# Exploring the interface of a minibinder for a Pedobacter DUF3168 protein

The starting design is a 63-residue minibinder that lays its N-terminal loop and its first and third helices against a DUF3168 domain-containing protein from Pedobacter.

Target: MSYSSIEIVNVLNQTIANSILMSDAQRPNGSIYKDERPTGSVLEDLVILALSFDREDVQQGVLKLNIYVPNLVFPDRPEDKYLPDTVRMLYLSRLANTALGEGEEIWDPSGKFCFEILMDKIEHNEAREHYVSFDIQFYAIN

Starting design: MPFSFSVDDFSEEELENIFYVLRRFAIDNPEAQAYLQELYERAQRGESIDDLIRLYLEYRRQQ

The predicted pose of the binder on its target:
């Protein structure tokens, strides 16, 4: 028996929603979305993506968590409109690492799902929106 | 803040950008300017920059 990708994404979504990442005084100001955030959002949204899943007795795979951070904009430097806010990104990266186990495995309340951050890096999309991107290993026990 | 920060967590350019951002907060506020100068001097001495980072995060949250 295996869980669907949507079920696994829902578990990670709930884990994040109940964590310090979303309860800290300096939490991301946006919302958690599955797959895509609203077009044109200027908020610090979190997006959960399913990257790969297997279908064996012990289900495992990789999820991606992207945390968007608005670019820095300076009125006296209008030509610099794609500057990443790396200070804010560092803070949110550390907050996410704390929420998801500080480099160790964490388990959901049911004990059936386990997550571990594998790596993170700063990326941008074609529209030059910047985000901190986490690769998250999961295991699901049937 | 659940973390401590030091100058080693940031490049020289990042630290300069923090000051650049916060300078706008301190425009026309001599007390804020003096505080930012003290925070800058703490960073130059390699001391904790937790107060500087806290101020930056508060400012960005309000933007």
């Amino acid at each position: 028996m295996s869980y669907s990708s949507i079920e696994i994404v829902n578990v990670l979504n709930q884990t994040i929603a109940n964590s310090i990442l979303m309860s800290d005084a300096q939490r991301p100001n946006g919302s958690i979305y599955k797959d895509e955030r609203p077009t044109g959002s200027v908020l610090e949204d979190l997006v959960i993506l399913a990257l790969s899943f297997d279908r064996e007795d012990v289900q495992q795979g990789v999820l991606k968590l992207n945390i968007y951070v608005p670019n820095l904009v300076f009125p006296d430097r209008p030509e610099d409109k794609y500057l990443p806010d790396t200070v804010r990104m560092l803070y949110l990266s550390r907050l996410a690492n704390t929420a998801l186990g500080e480099g160790e495995e964490i388990w959901d309340p049911s004990g059936k799902f386990c997550f571990e951050i594998l790596m993170d890096k700063i990326e941008h999309n074609e529209a030059r929106e910047h985000y901190v991107s986490f690769d998250i290993q999961f295991y699901a026990i049937n | 803040m659940p973390f401590s920060f030091s100058v080693d967590d940031f490049s020289e350019e990042e630290l300069e950008n923090i000051f650049y951002v916060l300078r706008r907060f301190a425009i026309d506020n001599p007390e804020a300017q003096a505080y930012l100068q003290e925070l800058y001097e703490r960073a130059q001495r390699g001391e904790s920059i937790d107060d500087l980072i806290r101020l930056y995060l508060e400012y960005r949250r309000q933007q």

The binder's loop sets Phe3, Phe5 and Phe10 along the target helix that carries Val87, Leu90 and Tyr91. From helix 1, Tyr20, Val21 and Arg24 meet the target loop around Phe74 and Asp76. From helix 3, Tyr56 and Arg60 converge on target Asp85.

All structures here are models, and every gain, loss or lack of change in binding is computed rather than measured.

## F3L and Y56V

Combining F3L with Y56V gives a large predicted loss. Binder Phe3 originally rests against target Tyr91, Arg94, Leu95 and Thr98, while binder Tyr56 hydrogen-bonds to target Asp85. The mutant cannot be placed reliably. Smaller side chains may leave both sites underfilled, though either replacement could be responsible.

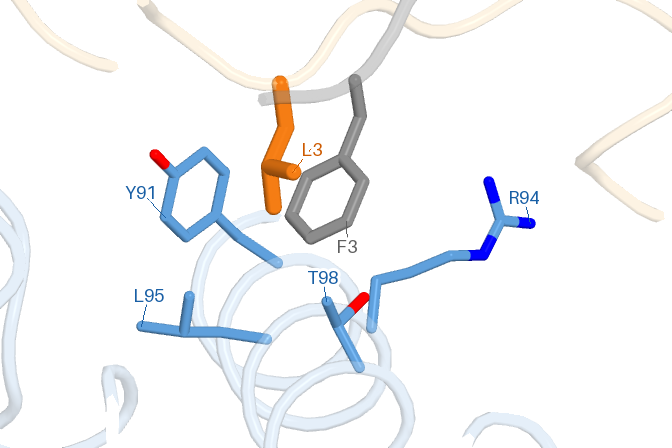
F3L beside target Tyr91, Arg94, Leu95 and Thr98, with the old side chain gray, the new one orange and target residues blue. The close-ups each come from a single predicted structure, whose polar contacts are dashed; the text goes by what most predictions agree on, which may be fewer bonds.

## V21Q and R23K

V21Q with R23K leaves predicted binding about level, and neither is kept. Binder position 21 trades packing against target Phe74 for a hydrogen bond to the target's Val73 backbone, perhaps an even exchange. Neither arginine nor lysine at binder position 23 makes lasting contact.

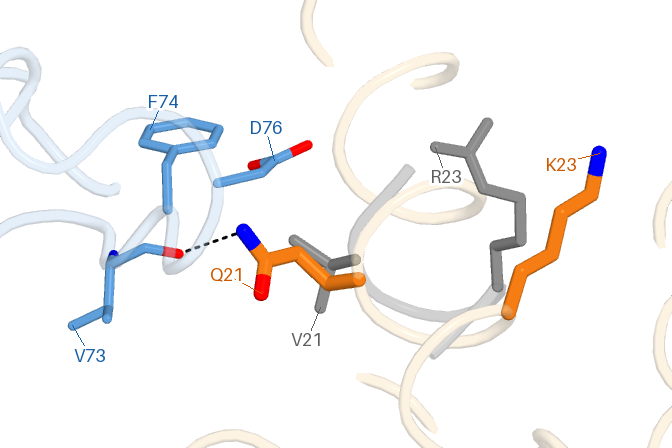
V21Q and R23K, with target Val73, Phe74 and Asp76.

## E14K and Y56W

A predicted loss follows from E14K and Y56W. Binder Trp56 preserves the hydrogen bond to target Asp85 and adds packing against target Leu72. Binder Lys14 touches target Thr86 but lacks glutamate's hydrogen bond to it. That missing bond may be the cost, although the bulkier tryptophan could also contribute.

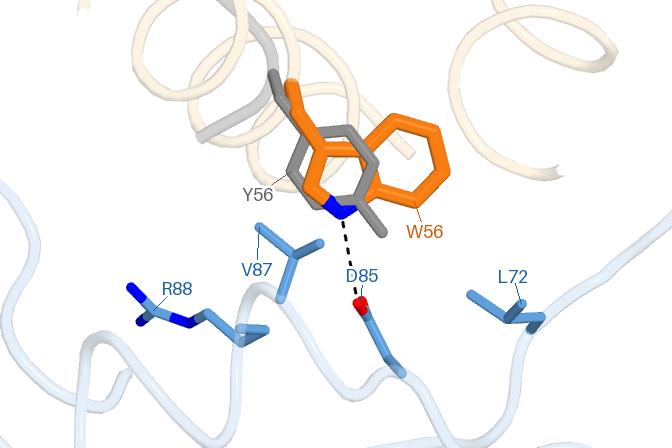
Y56W among target Leu72, Asp85, Val87 and Arg88.

## R24H and E58Y

With R24H and E58Y, the prediction is essentially unchanged, so the starting design stays. Binder His24 still lies against target Pro75 and swaps the salt bridge with target Asp76 for a hydrogen bond, suggesting that a polar partner can suffice there. Binder position 58 only grazes target Gln26, before and after.

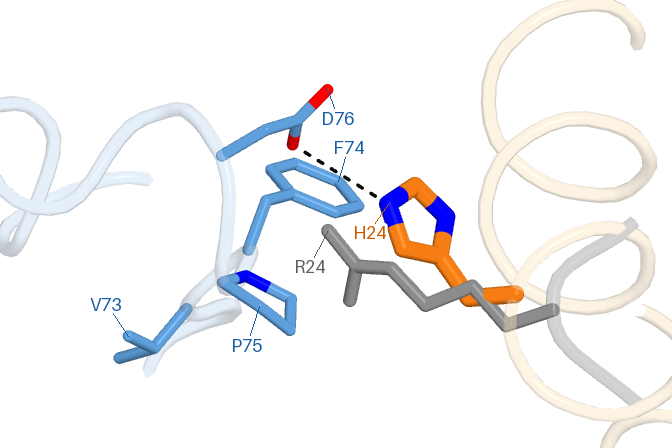
R24H beside target Val73, Phe74, Pro75 and Asp76.

## F3E and E14Y

The mutant carrying F3E and E14Y suffers a large predicted loss. It has no dependable pose, leaving only the old contacts as clues. Binder Glu3 would bring a charge to the largely nonpolar patch at target Tyr91 and Leu95, and binder Tyr14 may not reproduce the hydrogen bond to target Thr86.

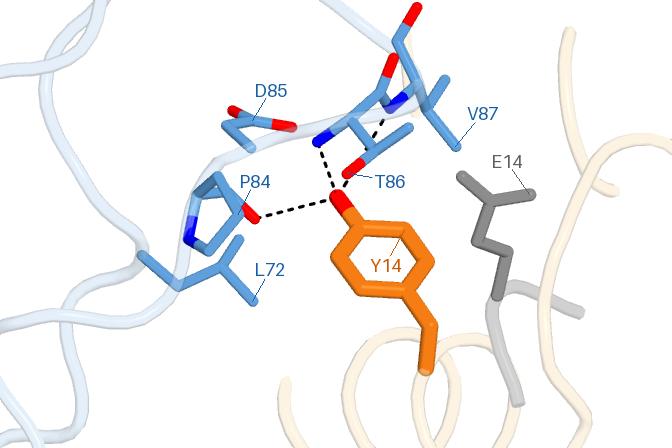
E14Y with target Leu72, Pro84, Asp85, Thr86 and Val87.

## F10L and E58P

Pairing F10L with E58P produces a large predicted loss, and the binder's placement becomes uncertain. Leucine may cover target Val87 and Leu90 less fully than binder Phe10 does. Binder position 58 hardly meets the target, but proline lacks a backbone amide hydrogen and could disrupt helix 3.

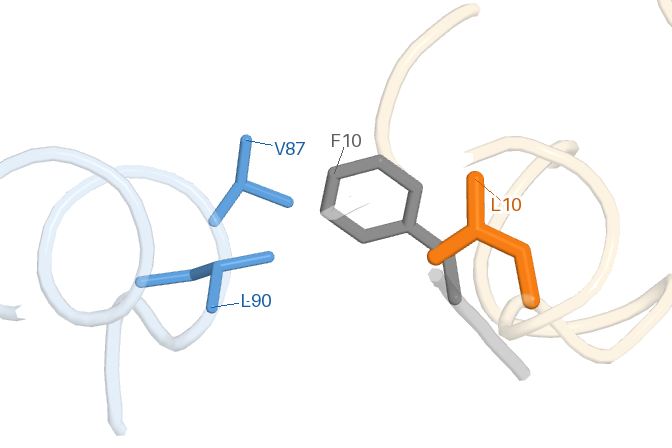
F10L laid onto the earlier pose, beside target Val87 and Leu90.

## R24Y and L57E

For R24Y with L57E, the predicted loss is large. Binder Leu57 nestles against target Gln26, Arg88 and Tyr91, whereas Glu57 only brushes target Val87 in a shifted pose. Binder Tyr24 hydrogen-bonds to target Asp76 in place of the salt bridge. Since a similar exchange is tolerated with histidine, lost packing at position 57 seems the likelier cause.

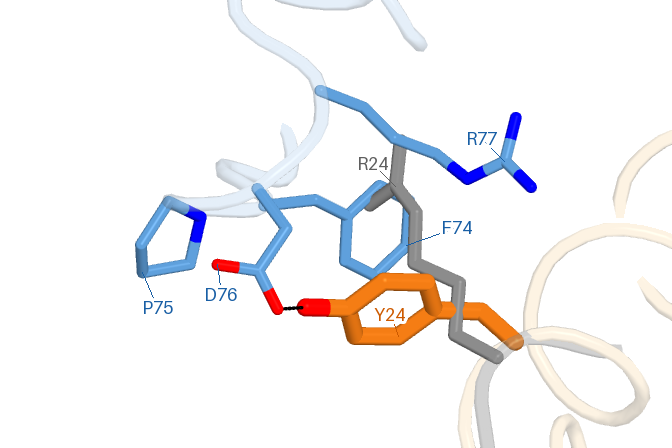
R24Y near target Phe74, Pro75, Asp76 and Arg77, with the old binder laid onto the new pose.

## P2L and E58D

P2L and E58D bring a predicted gain, making this mutant the best design so far. Binder Asp58, a carbon shorter than glutamate, turns a glancing contact with target Gln26 into a hydrogen bond. Binder Leu2 skims a wider patch than proline, now including target Ile20 and Thr98, and binder Asn17 settles against target Phe74. Either replacement could drive the gain, and both are carried forward.

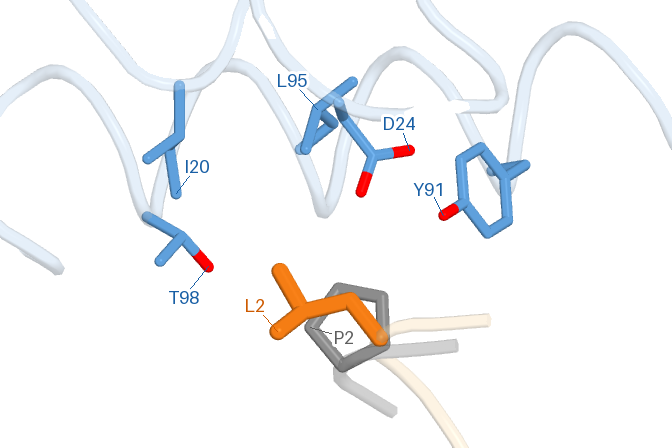
P2L with target Ile20, Asp24, Tyr91, Leu95 and Thr98.

## Y56F and R61L

Adding Y56F and R61L causes a large predicted loss, with no trustworthy pose. Phenylalanine lacks the hydroxyl that binder Tyr56 offers target Asp85. In the best design so far, binder Arg61 lies against target Gln26, Arg27, Asn29 and Arg88 and hydrogen-bonds to the Arg27 backbone. Leucine would relieve the crowding of positive charges, but probably sacrifices reach and polar contact.

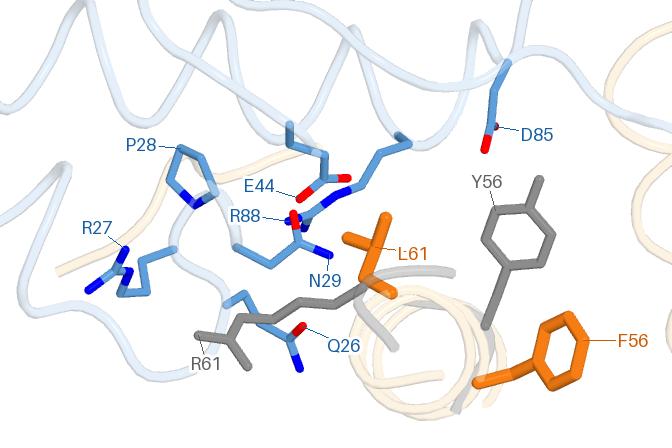
R61L and Y56F laid onto the earlier pose, with target residues including Gln26, Arg27, Asn29, Asp85 and Arg88.

## S4F and R61Y

S4F together with R61Y results in a large predicted loss. Binder Phe4 gains a backbone hydrogen bond to target Arg94. Binder Tyr61 leans on target Glu44 and Arg88 but gives up the bonds to target Arg27 and Asn29, while helix 1 sheds some packing. Those forfeited contacts plausibly outweigh the new ones.

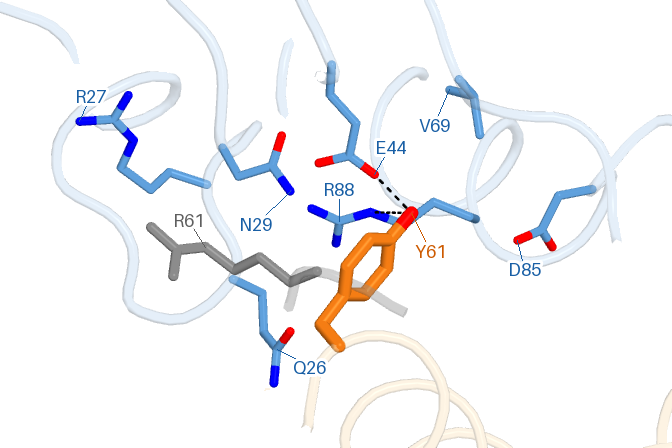
R61Y among target residues including Arg27, Asn29, Glu44 and Arg88.

## R60F and Q63L

A large predicted loss accompanies R60F and Q63L, and no reliable complex emerges. Binder Arg60 forms a salt bridge with target Asp85 and hydrogen-bonds to the backbone of target Pro70 and Asn71, none of which a phenyl ring can do. Binder Gln63 has no stable contact, so suspicion falls mainly on R60F.

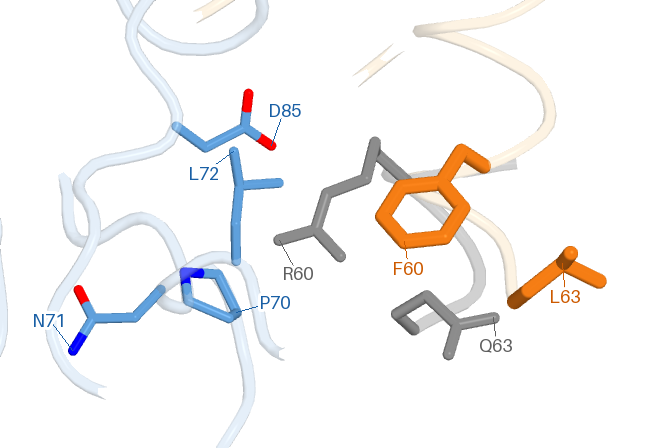
R60F and Q63L laid onto the earlier pose, with target Pro70, Asn71, Leu72 and Asp85.

## F5Y and R60K

F5Y and R60K lead to a predicted loss. Binder Lys60 keeps the salt bridge to target Asp85 but drops the backbone hydrogen bonds, suggesting that charge alone cannot replace arginine's branched group of donors. Binder position 5 also moves from target Tyr91 to Leu90 and Arg94, so it may share the blame.

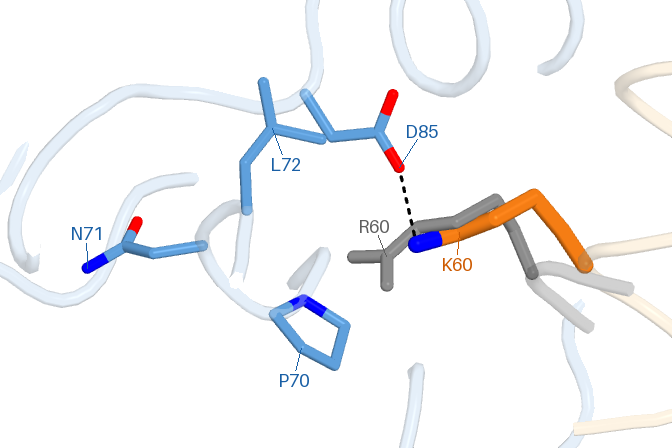
R60K beside target Pro70, Asn71, Leu72 and Asp85.

## V21L and Y59E

The V21L and Y59E mutant shows a large predicted loss. The pose shifts, and binder position 21 parts from target Phe74. Binder position 59 has no persistent target contact as either residue, so the contacts do not explain any role it plays.

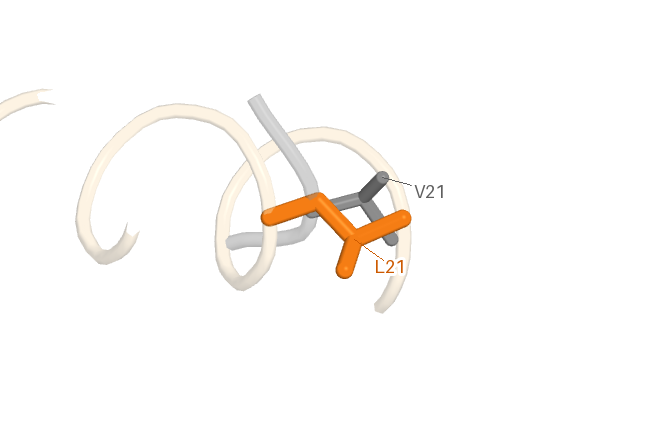
V21L, with the old binder laid onto the new pose.

## L2E and V21L

L2E with V21L yields a predicted gain, and both join E58D in the best design so far. Binder Leu21 maintains valine's packing against target Phe74, offering the ring a larger nonpolar side chain. Binder Glu2 has no lasting contact, but neighbouring Met1 now rests on target Ile20 and uses its backbone to hydrogen-bond with target Asp24 and Tyr91.

Neither replacement can be credited alone. Still, leucine evidently can fit at position 21, which points toward Y59E in the previous loss, perhaps through an effect on the binder's own fold.

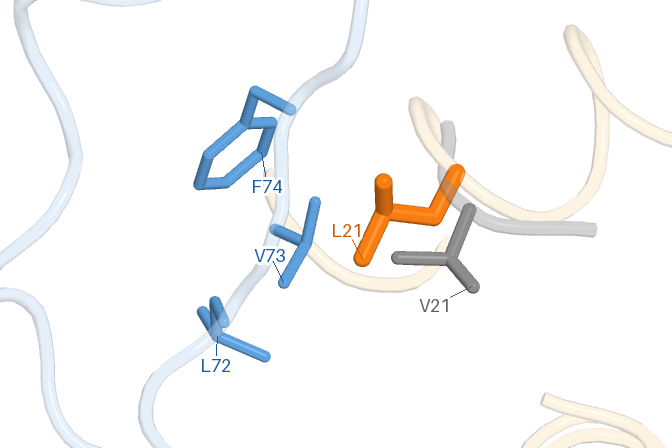
V21L beside target Leu72, Val73 and Phe74.

## F10I and R60L

Introducing F10I and R60L incurs a large predicted loss. The binder adopts a different pose in which neither new residue holds the target. Binder position 10 leaves target Val87 and Leu90, and position 60 loses its polar links to target Pro70 and Asp85. Either set of contacts may help fix the orientation.

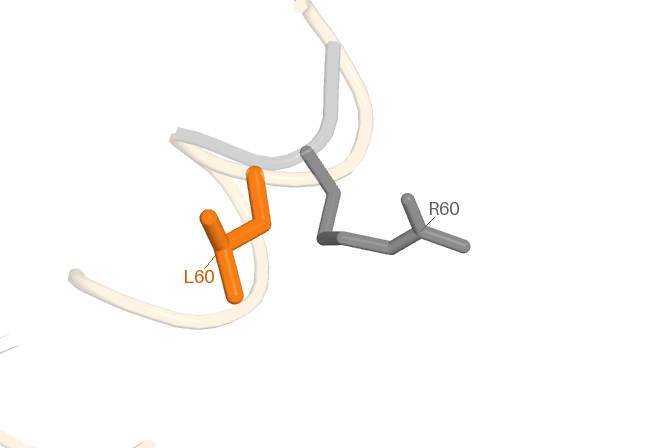
R60L, with the old binder laid onto the new pose.

## E14R and Y56F

E14R and Y56F give a large predicted loss, leaving the pose unresolved. Binder Arg14 reverses the charge of the residue that hydrogen-bonds to target Thr86, and binder Phe56 has no hydroxyl for target Asp85. Both bonds may matter, but their effects cannot be separated here.

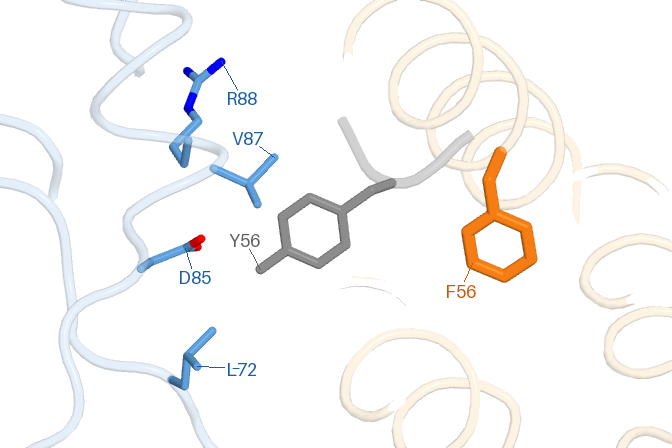
Y56F laid onto the earlier pose, with target Leu72, Asp85, Val87 and Arg88.

## P2E, V21L and E58D together

The best design overall differs from the start by P2E, V21L and E58D. It shows a large predicted gain over that design, with a confidently modelled interface.

Final design: MEFSFSVDDFSEEELENIFYLLRRFAIDNPEAQAYLQELYERAQRGESIDDLIRLYLDYRRQQ

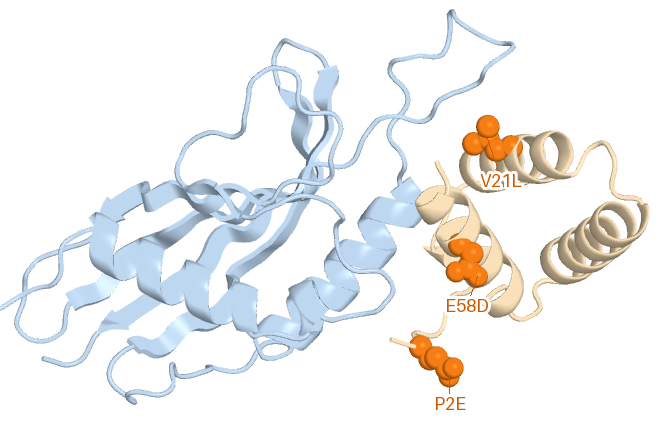
The whole final complex, with the target pale blue, the binder pale orange and side chains that differ from the start as orange spheres.

## What this target wants from a binder

The predictions favor nonpolar cover for the target helix bearing Val87, Leu90, Tyr91 and Leu95, supplied by binder Phe3, Phe5, Phe10, Ile18 and Leu57. At target Asp85 they favor binder Tyr56, with its hydroxyl, and Arg60, which also reaches the target backbone. Binder Glu14 suits target Thr86, and binder Asp58 suits target Gln26.

Along the target loop, the best model places binder Tyr20 and Leu21 against Phe74, with a hydrogen-bond donor at binder position 24 for target Asp76. Binder Arg61 also seems worth retaining, although it is not among that model's main contacts.

Because the replacements come in pairs, the cautions are inferences. On the binder, the predictions argue against trading the loop's phenylalanines for smaller or charged residues, putting a positive charge at position 14 or an acid at 57 or 59, replacing Tyr56 or Arg60, and introducing proline into helix 3.